Engineer: A tyrosine on a strand of acylphosphatase from Lentilactobacillus offers the only aromatic ring in the site this nanobody is modelled against.

The target sequence is: MNDKIQTVKMNASGRVQGVGFRWSTIQLAESLNISGWVKNEIDGSVSILASGESENLAQFIQKIKNSPTPFAKVKSLQVNYIAKRVNKGFNVKY

The starting nanobody is: EVQLLESGGGEVQPGGSLRLSCAASGFTISDYAVSWYRQAPGKQREWVSTISASDILFYAESVKGRFTISRDNAKNTLYLQMSSLRAEDTAVYYCAKSKTGLFRRSTSSIEYWGQGTLVTVKP

Co-folded model of the target and the binder:
Amino acid sequence: MNDKIQTVKMNASGRVQGVGFRWSTIQLAESLNISGWVKNEIDGSVSILASGESENLAQFIQKIKNSPTPFAKVKSLQVNYIAKRVNKGFNVKY
Amino acid sequence: EVQLLESGGGEVQPGGSLRLSCAASGFTISDYAVSWYRQAPGKQREWVSTISASDILFYAESVKGRFTISRDNAKNTLYLQMSSLRAEDTAVYYCAKSKTGLFRRSTSSIEYWGQGTLVTVKP
């Protein structure tokens, strides 16, 4: 068994709000078949719930760290694995 | 020859803190994903935390908010700062080198293991 569904809760800090980051995250998630949500936090960070096949999830995480839009700069990315079932689809969470 | 030497284990009361170190030789620590695993008596070895070559920090759910992984590239040393320790954190802690700079949550990705350092949190 090389791939299985994994779920992470992530927090991205840096220049991540007001720069198209949430929209770019949705596009990336759809391209990699990642389910979850993306949310702006009051402290200026962005939280992401992401669930998908282990290889696709690894690619998703790396591309988020590398900033999925040229206008964003992710300075810090913390990733926590969690045991959680995530419904299909990827949306903005308010 | 790759070697990983853990240190910093010991006895601590619940709520206490410890810092574990893993001195690496035979490779450049910043080129690879490097991890902490732990094994409690009678349990299987479990993943705790990883820092990737890209400086992405990964944590198991059981340690989130309490443990911080870091490395010092000049000293070629990996660290685990543990705080708010609980009895269930009692284990032998192992440093591990992955085959690549990317983290996968599987022991099959681990190329080398350290010998371990014992952490005991008294009940």

How do they meet?

Analyst: That ring is target Tyr81, and binder Trp47, Phe58, Phe103 and Arg105 gather around it. The binder's CDR2 pairs with the same strand and reaches a neighbouring helix. Numbering is sequential along each chain, with no antibody scheme. Every structure and effect on binding here is computed from a model's assessment of the interface, and none is measured. Each variant is compared with its parent, the best design up to that point.

Engineer: What does Leu102Gly in CDR3 do?

Analyst: It is predicted to weaken binding. The leucine only grazes target Gln62, yet with glycine the binder cannot be placed reliably. So faint a contact hardly explains that, though glycine may make the loop too flexible.

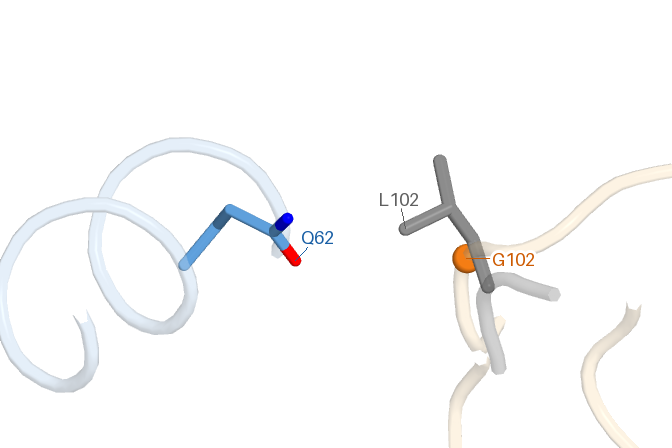
Binder Leu102Gly beside target Gln62, with the old side chain gray, the new one orange and the target's residues blue. Throughout, dashed lines are the polar contacts of just the one model drawn; the discussion ignores those that don't recur across predictions.

Engineer: And Asp55Glu together with Leu57His, in CDR2?

Analyst: The predicted effect is positive, and this variant becomes the parent. His57 keeps the leucine's backbone hydrogen bonding with target Val79 and extends it to Leu77. Binder Glu55 brushes target Lys65, as the aspartate did, and now Leu77 too. Longer strand pairing may be the gain, but neither change can be credited alone.

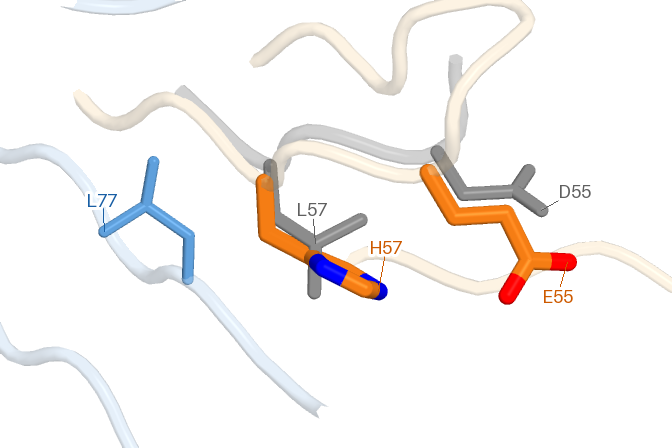
Binder Leu57His and Asp55Glu, with target Leu77.

Engineer: How does Arg105Val in CDR3 fare?

Analyst: It ranks far worse. The arginine rests against target Tyr81, whereas the valine variant has no dependable placement. A short, branched side chain probably cannot reach across the ring.

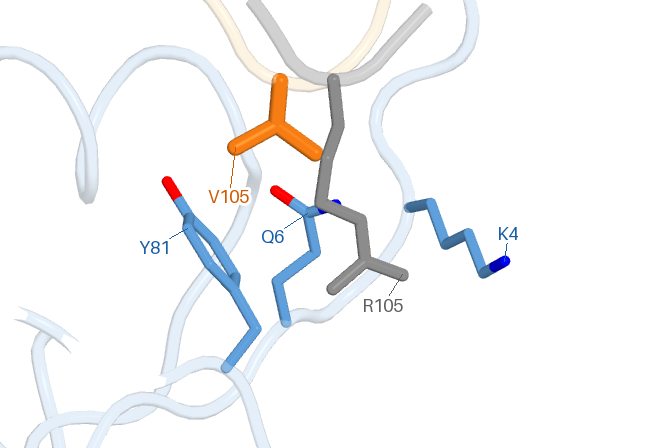
Binder Arg105Val, with target Lys4, Gln6 and Tyr81.

Engineer: What about Arg105Phe?

Analyst: This is expected to hurt badly, and no convincing complex emerges. Bulk alone seems unable to replace arginine against target Tyr81. Its flexible reach or its positive charge, which can interact favorably with an aromatic ring, may be what counts.

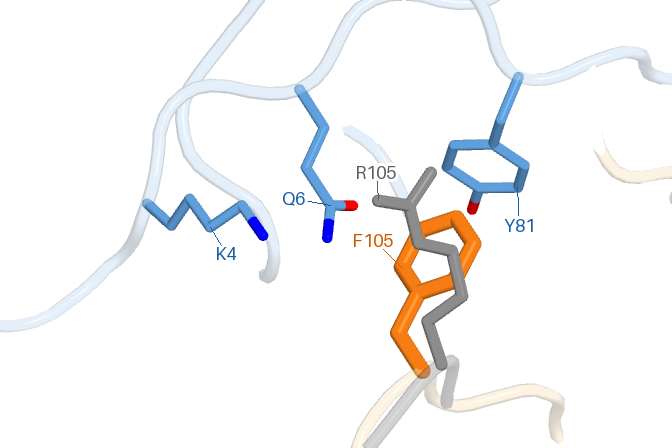
Binder Arg105Phe laid onto the parent's pose, with target Lys4, Gln6 and Tyr81.

Engineer: And Phe103Lys, in the same loop?

Analyst: The predicted effect is strongly negative. Phe103 also lies against target Tyr81, and with lysine the binder's position becomes uncertain. This spot appears to favor ring against ring, and a charged amine may be costly to shield from water there.

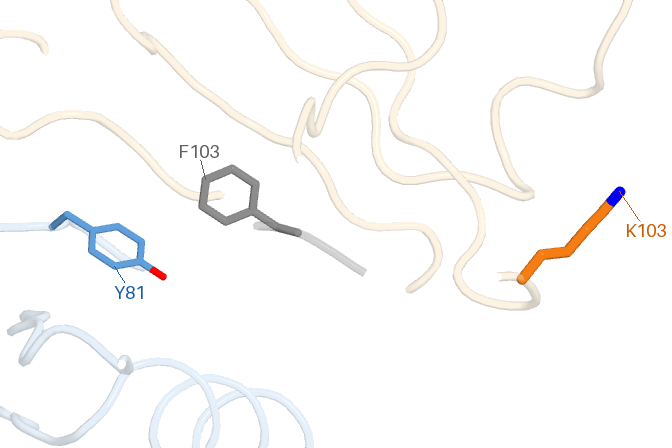
Binder Phe103Lys laid onto the parent's pose, with target Tyr81.

Engineer: What happens with Tyr59Gln in CDR2?

Analyst: It underperforms in silico. Tyr59 pairs its backbone with target Val79 and Tyr81. Glutamine keeps the Val79 link and both touches and hydrogen-bonds to target Asn80, but loses the Tyr81 link. The new polar contact apparently does not repay the shortened strand pairing.

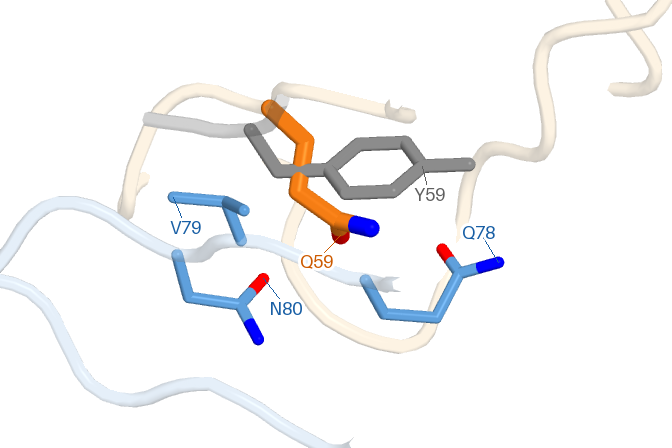
Binder Tyr59Gln, with target Gln78, Val79 and Asn80.

Engineer: How about Ser52Asp, also in CDR2?

Analyst: That is expected to help, and it is carried forward. The serine has no stable partner on the target, while aspartate hydrogen-bonds to Gln62 on the target helix. A carboxylate is a good acceptor for a glutamine's amide, which plausibly outweighs the accompanying loss of contact between binder Phe58 and target Tyr81.

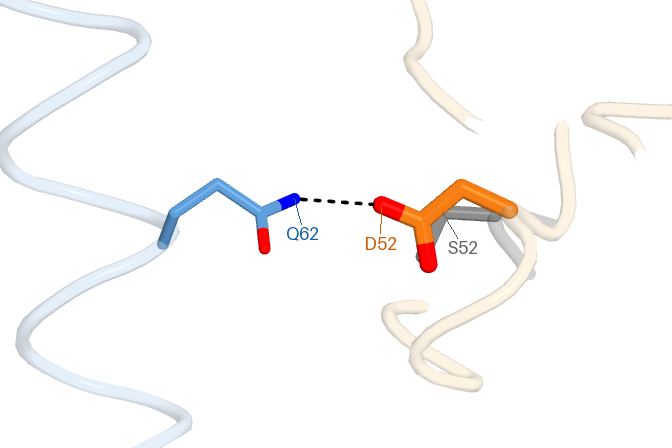
Binder Ser52Asp, with target Gln62.

Engineer: And the binder's nearby Ser54Asn?

Analyst: It is predicted to strengthen binding, so it joins the parent. Serine already hydrogen-bonds to target Gln62, and asparagine keeps that partner while adding target Asn66. Its longer side chain ends in an amide that can both donate and accept, which seems suited to bridging polar residues a helical turn apart.

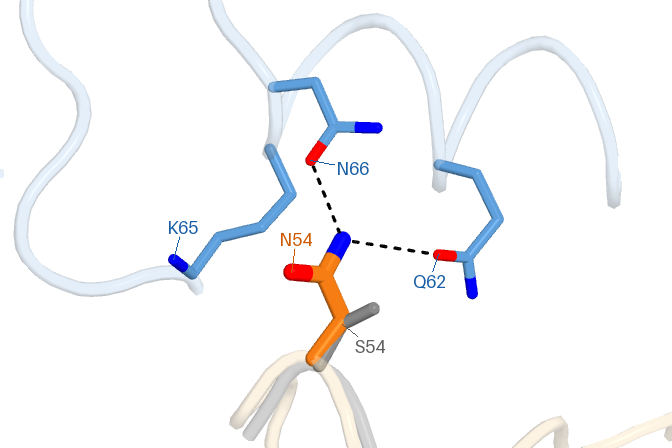
Binder Ser54Asn, with target Gln62, Lys65 and Asn66.

Engineer: What does Ile56Tyr do in that loop?

Analyst: It underperforms by a wide margin in silico. Ile56 nestles between helix and strand, against target Ile61, Gln62, Lys65, Leu77 and Val79. Tyrosine yields no trustworthy arrangement, probably because its long, rigid ring and hydroxyl fit poorly in this largely nonpolar groove.

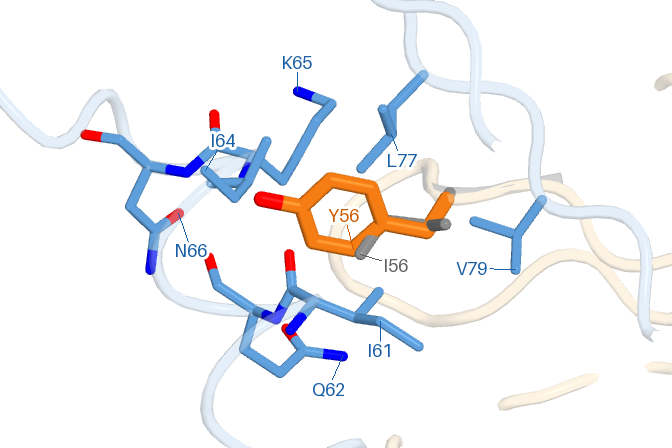
Binder Ile56Tyr laid onto the parent's pose, with target Ile61, Gln62, Ile64, Lys65, Asn66, Leu77 and Val79.

Engineer: Back in CDR3, what about Arg104Tyr?

Analyst: The variant ranks far worse. Arg104 forms a salt bridge with target Glu55 and leans on target Ala58. Tyrosine preserves the Ala58 contact but has no positive charge, which points to the lost salt bridge as the cost.

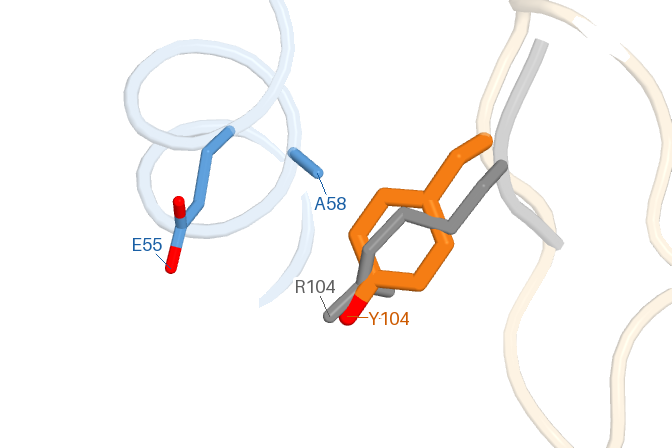
Binder Arg104Tyr, with target Glu55 and Ala58.

Engineer: And Ser106Glu, further along CDR3?

Analyst: The predicted effect is neutral, so the parent keeps serine. That residue skims target Gln6 and Ser54, while glutamate makes a hydrogen bond to target Ser54. The added bond brings no clear benefit, perhaps because water serves those groups about as well.

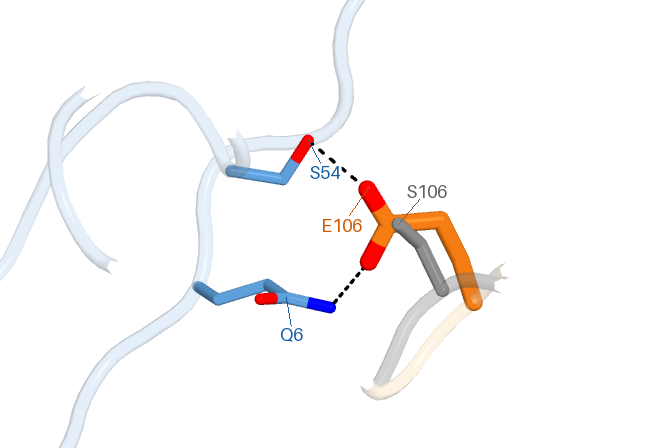
Binder Ser106Glu, with target Gln6 and Ser54.

Engineer: How does Arg104Phe compare with the parent?

Analyst: It is predicted to weaken binding greatly. Phenylalanine holds no lasting contact with the target, giving up both the salt bridge to Glu55 and the contact with Ala58. As with tyrosine, a neutral ring seems a poor partner for an acidic patch.

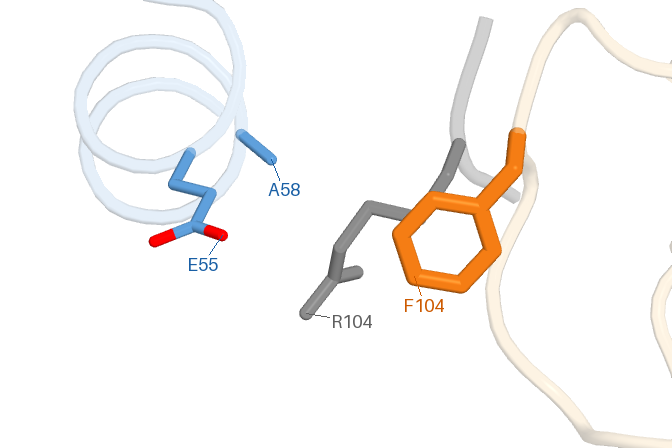
Binder Arg104Phe, with target Glu55 and Ala58.

Engineer: What about Asn54Val in CDR2?

Analyst: This change is expected to hurt severely. Valine's side chain cannot make the asparagine's hydrogen bonds to target Gln62 and Asn66, and the binder finds no clear seat. Serine and asparagine both engage Gln62, so the position likely needs a polar group.

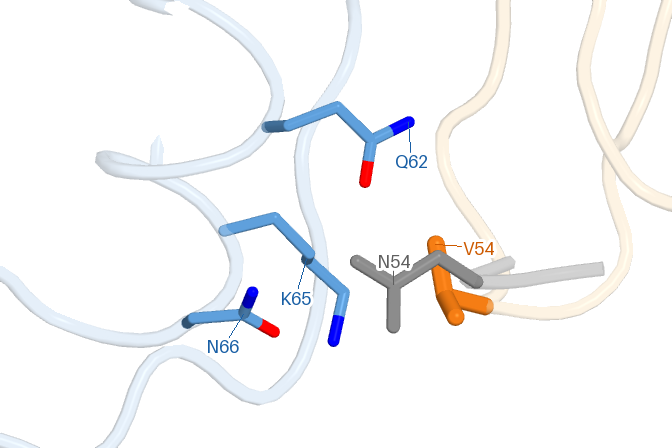
Binder Asn54Val, with target Gln62, Lys65 and Asn66.

Engineer: And Leu102Asn in CDR3?

Analyst: It ranks about level with the parent and is not kept. In this parent the leucine sits against target Gln62, which asparagine only brushes. That contact therefore looks dispensable, consistent with glycine's earlier penalty coming from loop flexibility.

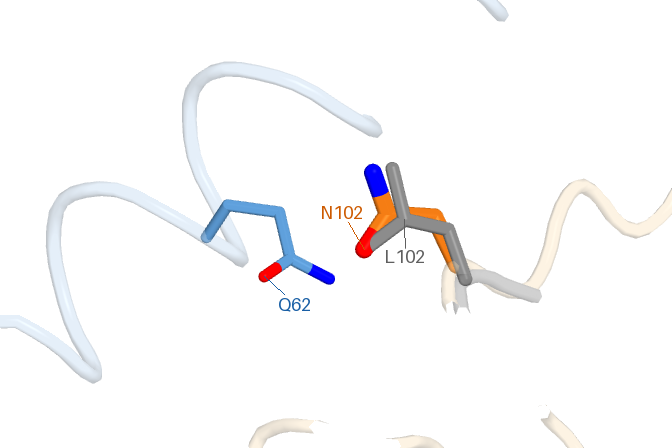
Binder Leu102Asn, with target Gln62.

Engineer: What comes of pairing Arg104Ile with Arg105Gln?

Analyst: Together their predicted effect is strongly negative. Ile104 loses the arginine's hold on target Glu55 and Ala58. Gln105 scarcely reaches target Gln6 and Tyr81, both of which Arg105 lies against in this parent. Each change removes a positive charge, and their shares of the penalty cannot be separated.

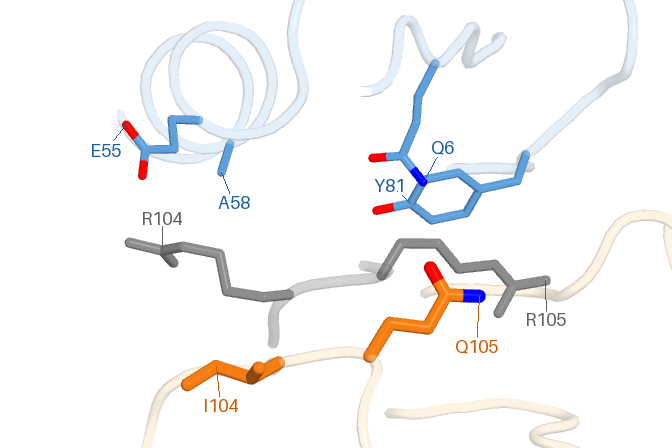
Binder Arg105Gln and Arg104Ile, with target Gln6, Glu55, Ala58 and Tyr81.

Engineer: And Asp52Lys with Arg104Tyr?

Analyst: The pair underperforms heavily in silico. It replaces the side chains that hydrogen-bond to target Gln62 and form the salt bridge with target Glu55, and the modelled complex is unreliable. Arg104Tyr ranks far worse by itself, so this says little about the lysine.

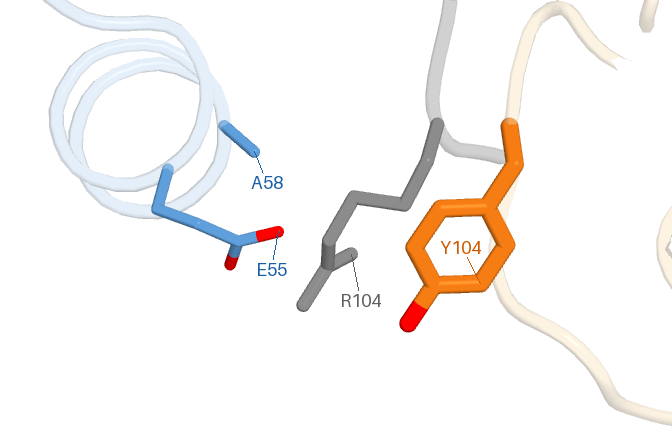
Binder Arg104Tyr laid onto the parent's pose, with target Glu55 and Ala58.

Engineer: What does Leu102Met do?

Analyst: Predicted binding is essentially unchanged, and leucine stays. Methionine keeps the contact with target Gln62 and also reaches target Ala58, to no evident advantage. With leucine, asparagine and methionine ranking alike, the position appears tolerant of varied side chains.

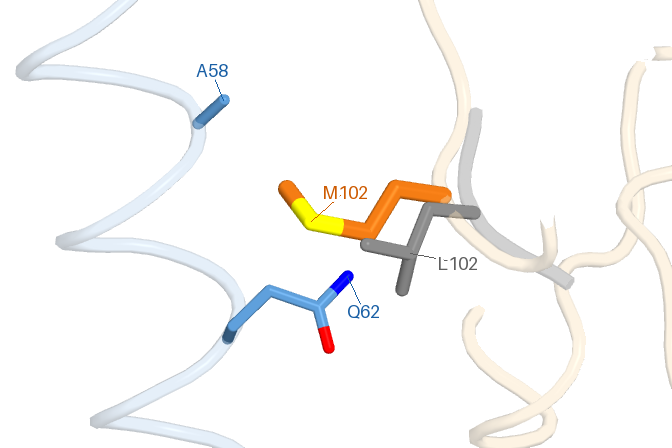
Binder Leu102Met, with target Ala58 and Gln62.

Engineer: How about Asp52Tyr in CDR2?

Analyst: It ranks far worse than the parent. The aspartate that hydrogen-bonds to target Gln62 is gone, and the binder has no well-defined position. The original serine allows a complex without that bond, so tyrosine's bulk is probably part of the problem.

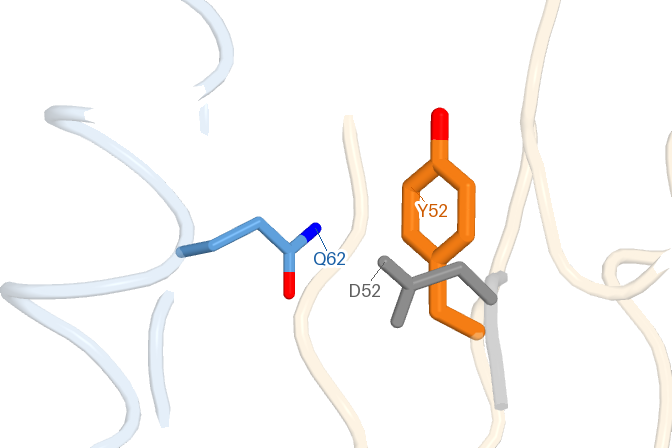
Binder Asp52Tyr laid onto the parent's pose, with target Gln62.

Engineer: Which design comes out best overall?

Analyst: The one carrying Ser52Asp, Ser54Asn, Asp55Glu and Leu57His, all in CDR2. It ranks far better than the start, and its predicted interface is moderately confident.

Its sequence is: EVQLLESGGGEVQPGGSLRLSCAASGFTISDYAVSWYRQAPGKQREWVSTIDANEIHFYAESVKGRFTISRDNAKNTLYLQMSSLRAEDTAVYYCAKSKTGLFRRSTSSIEYWGQGTLVTVKP

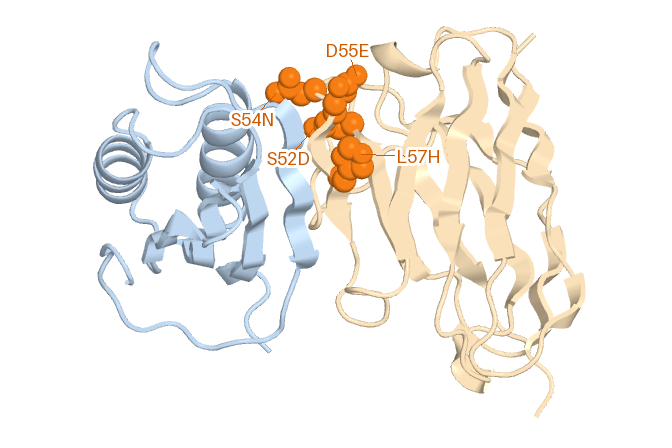
The whole final complex, with the target pale blue, the binder pale orange and the side chains that differ from the start as orange spheres.

Engineer: So what does this target want from a binder?

Analyst: The predictions favor backbone pairing along target Leu77, Val79 and Tyr81, supplied by binder His57, Tyr59 and framework Glu61. Beside it, they favor a compact hydrophobic residue, binder Ile56, between strand and helix. Target Gln62 and Asn66 are best met by small hydrogen-bonding side chains, binder Asp52 and Asn54. In CDR3, the preference is for Arg104 opposite target Glu55, with aromatic Phe103 and long, cationic Arg105 joining framework Trp47 around target Tyr81.

The same predictions argue against tyrosine's bulk at binder positions 52 and 56, nonpolar valine at 54, glutamine at 59, glycine at 102, lysine at 103, and uncharged replacements for either CDR3 arginine. Binder positions 102 and 106 otherwise show some freedom, but the extra contacts made there bring no predicted gain.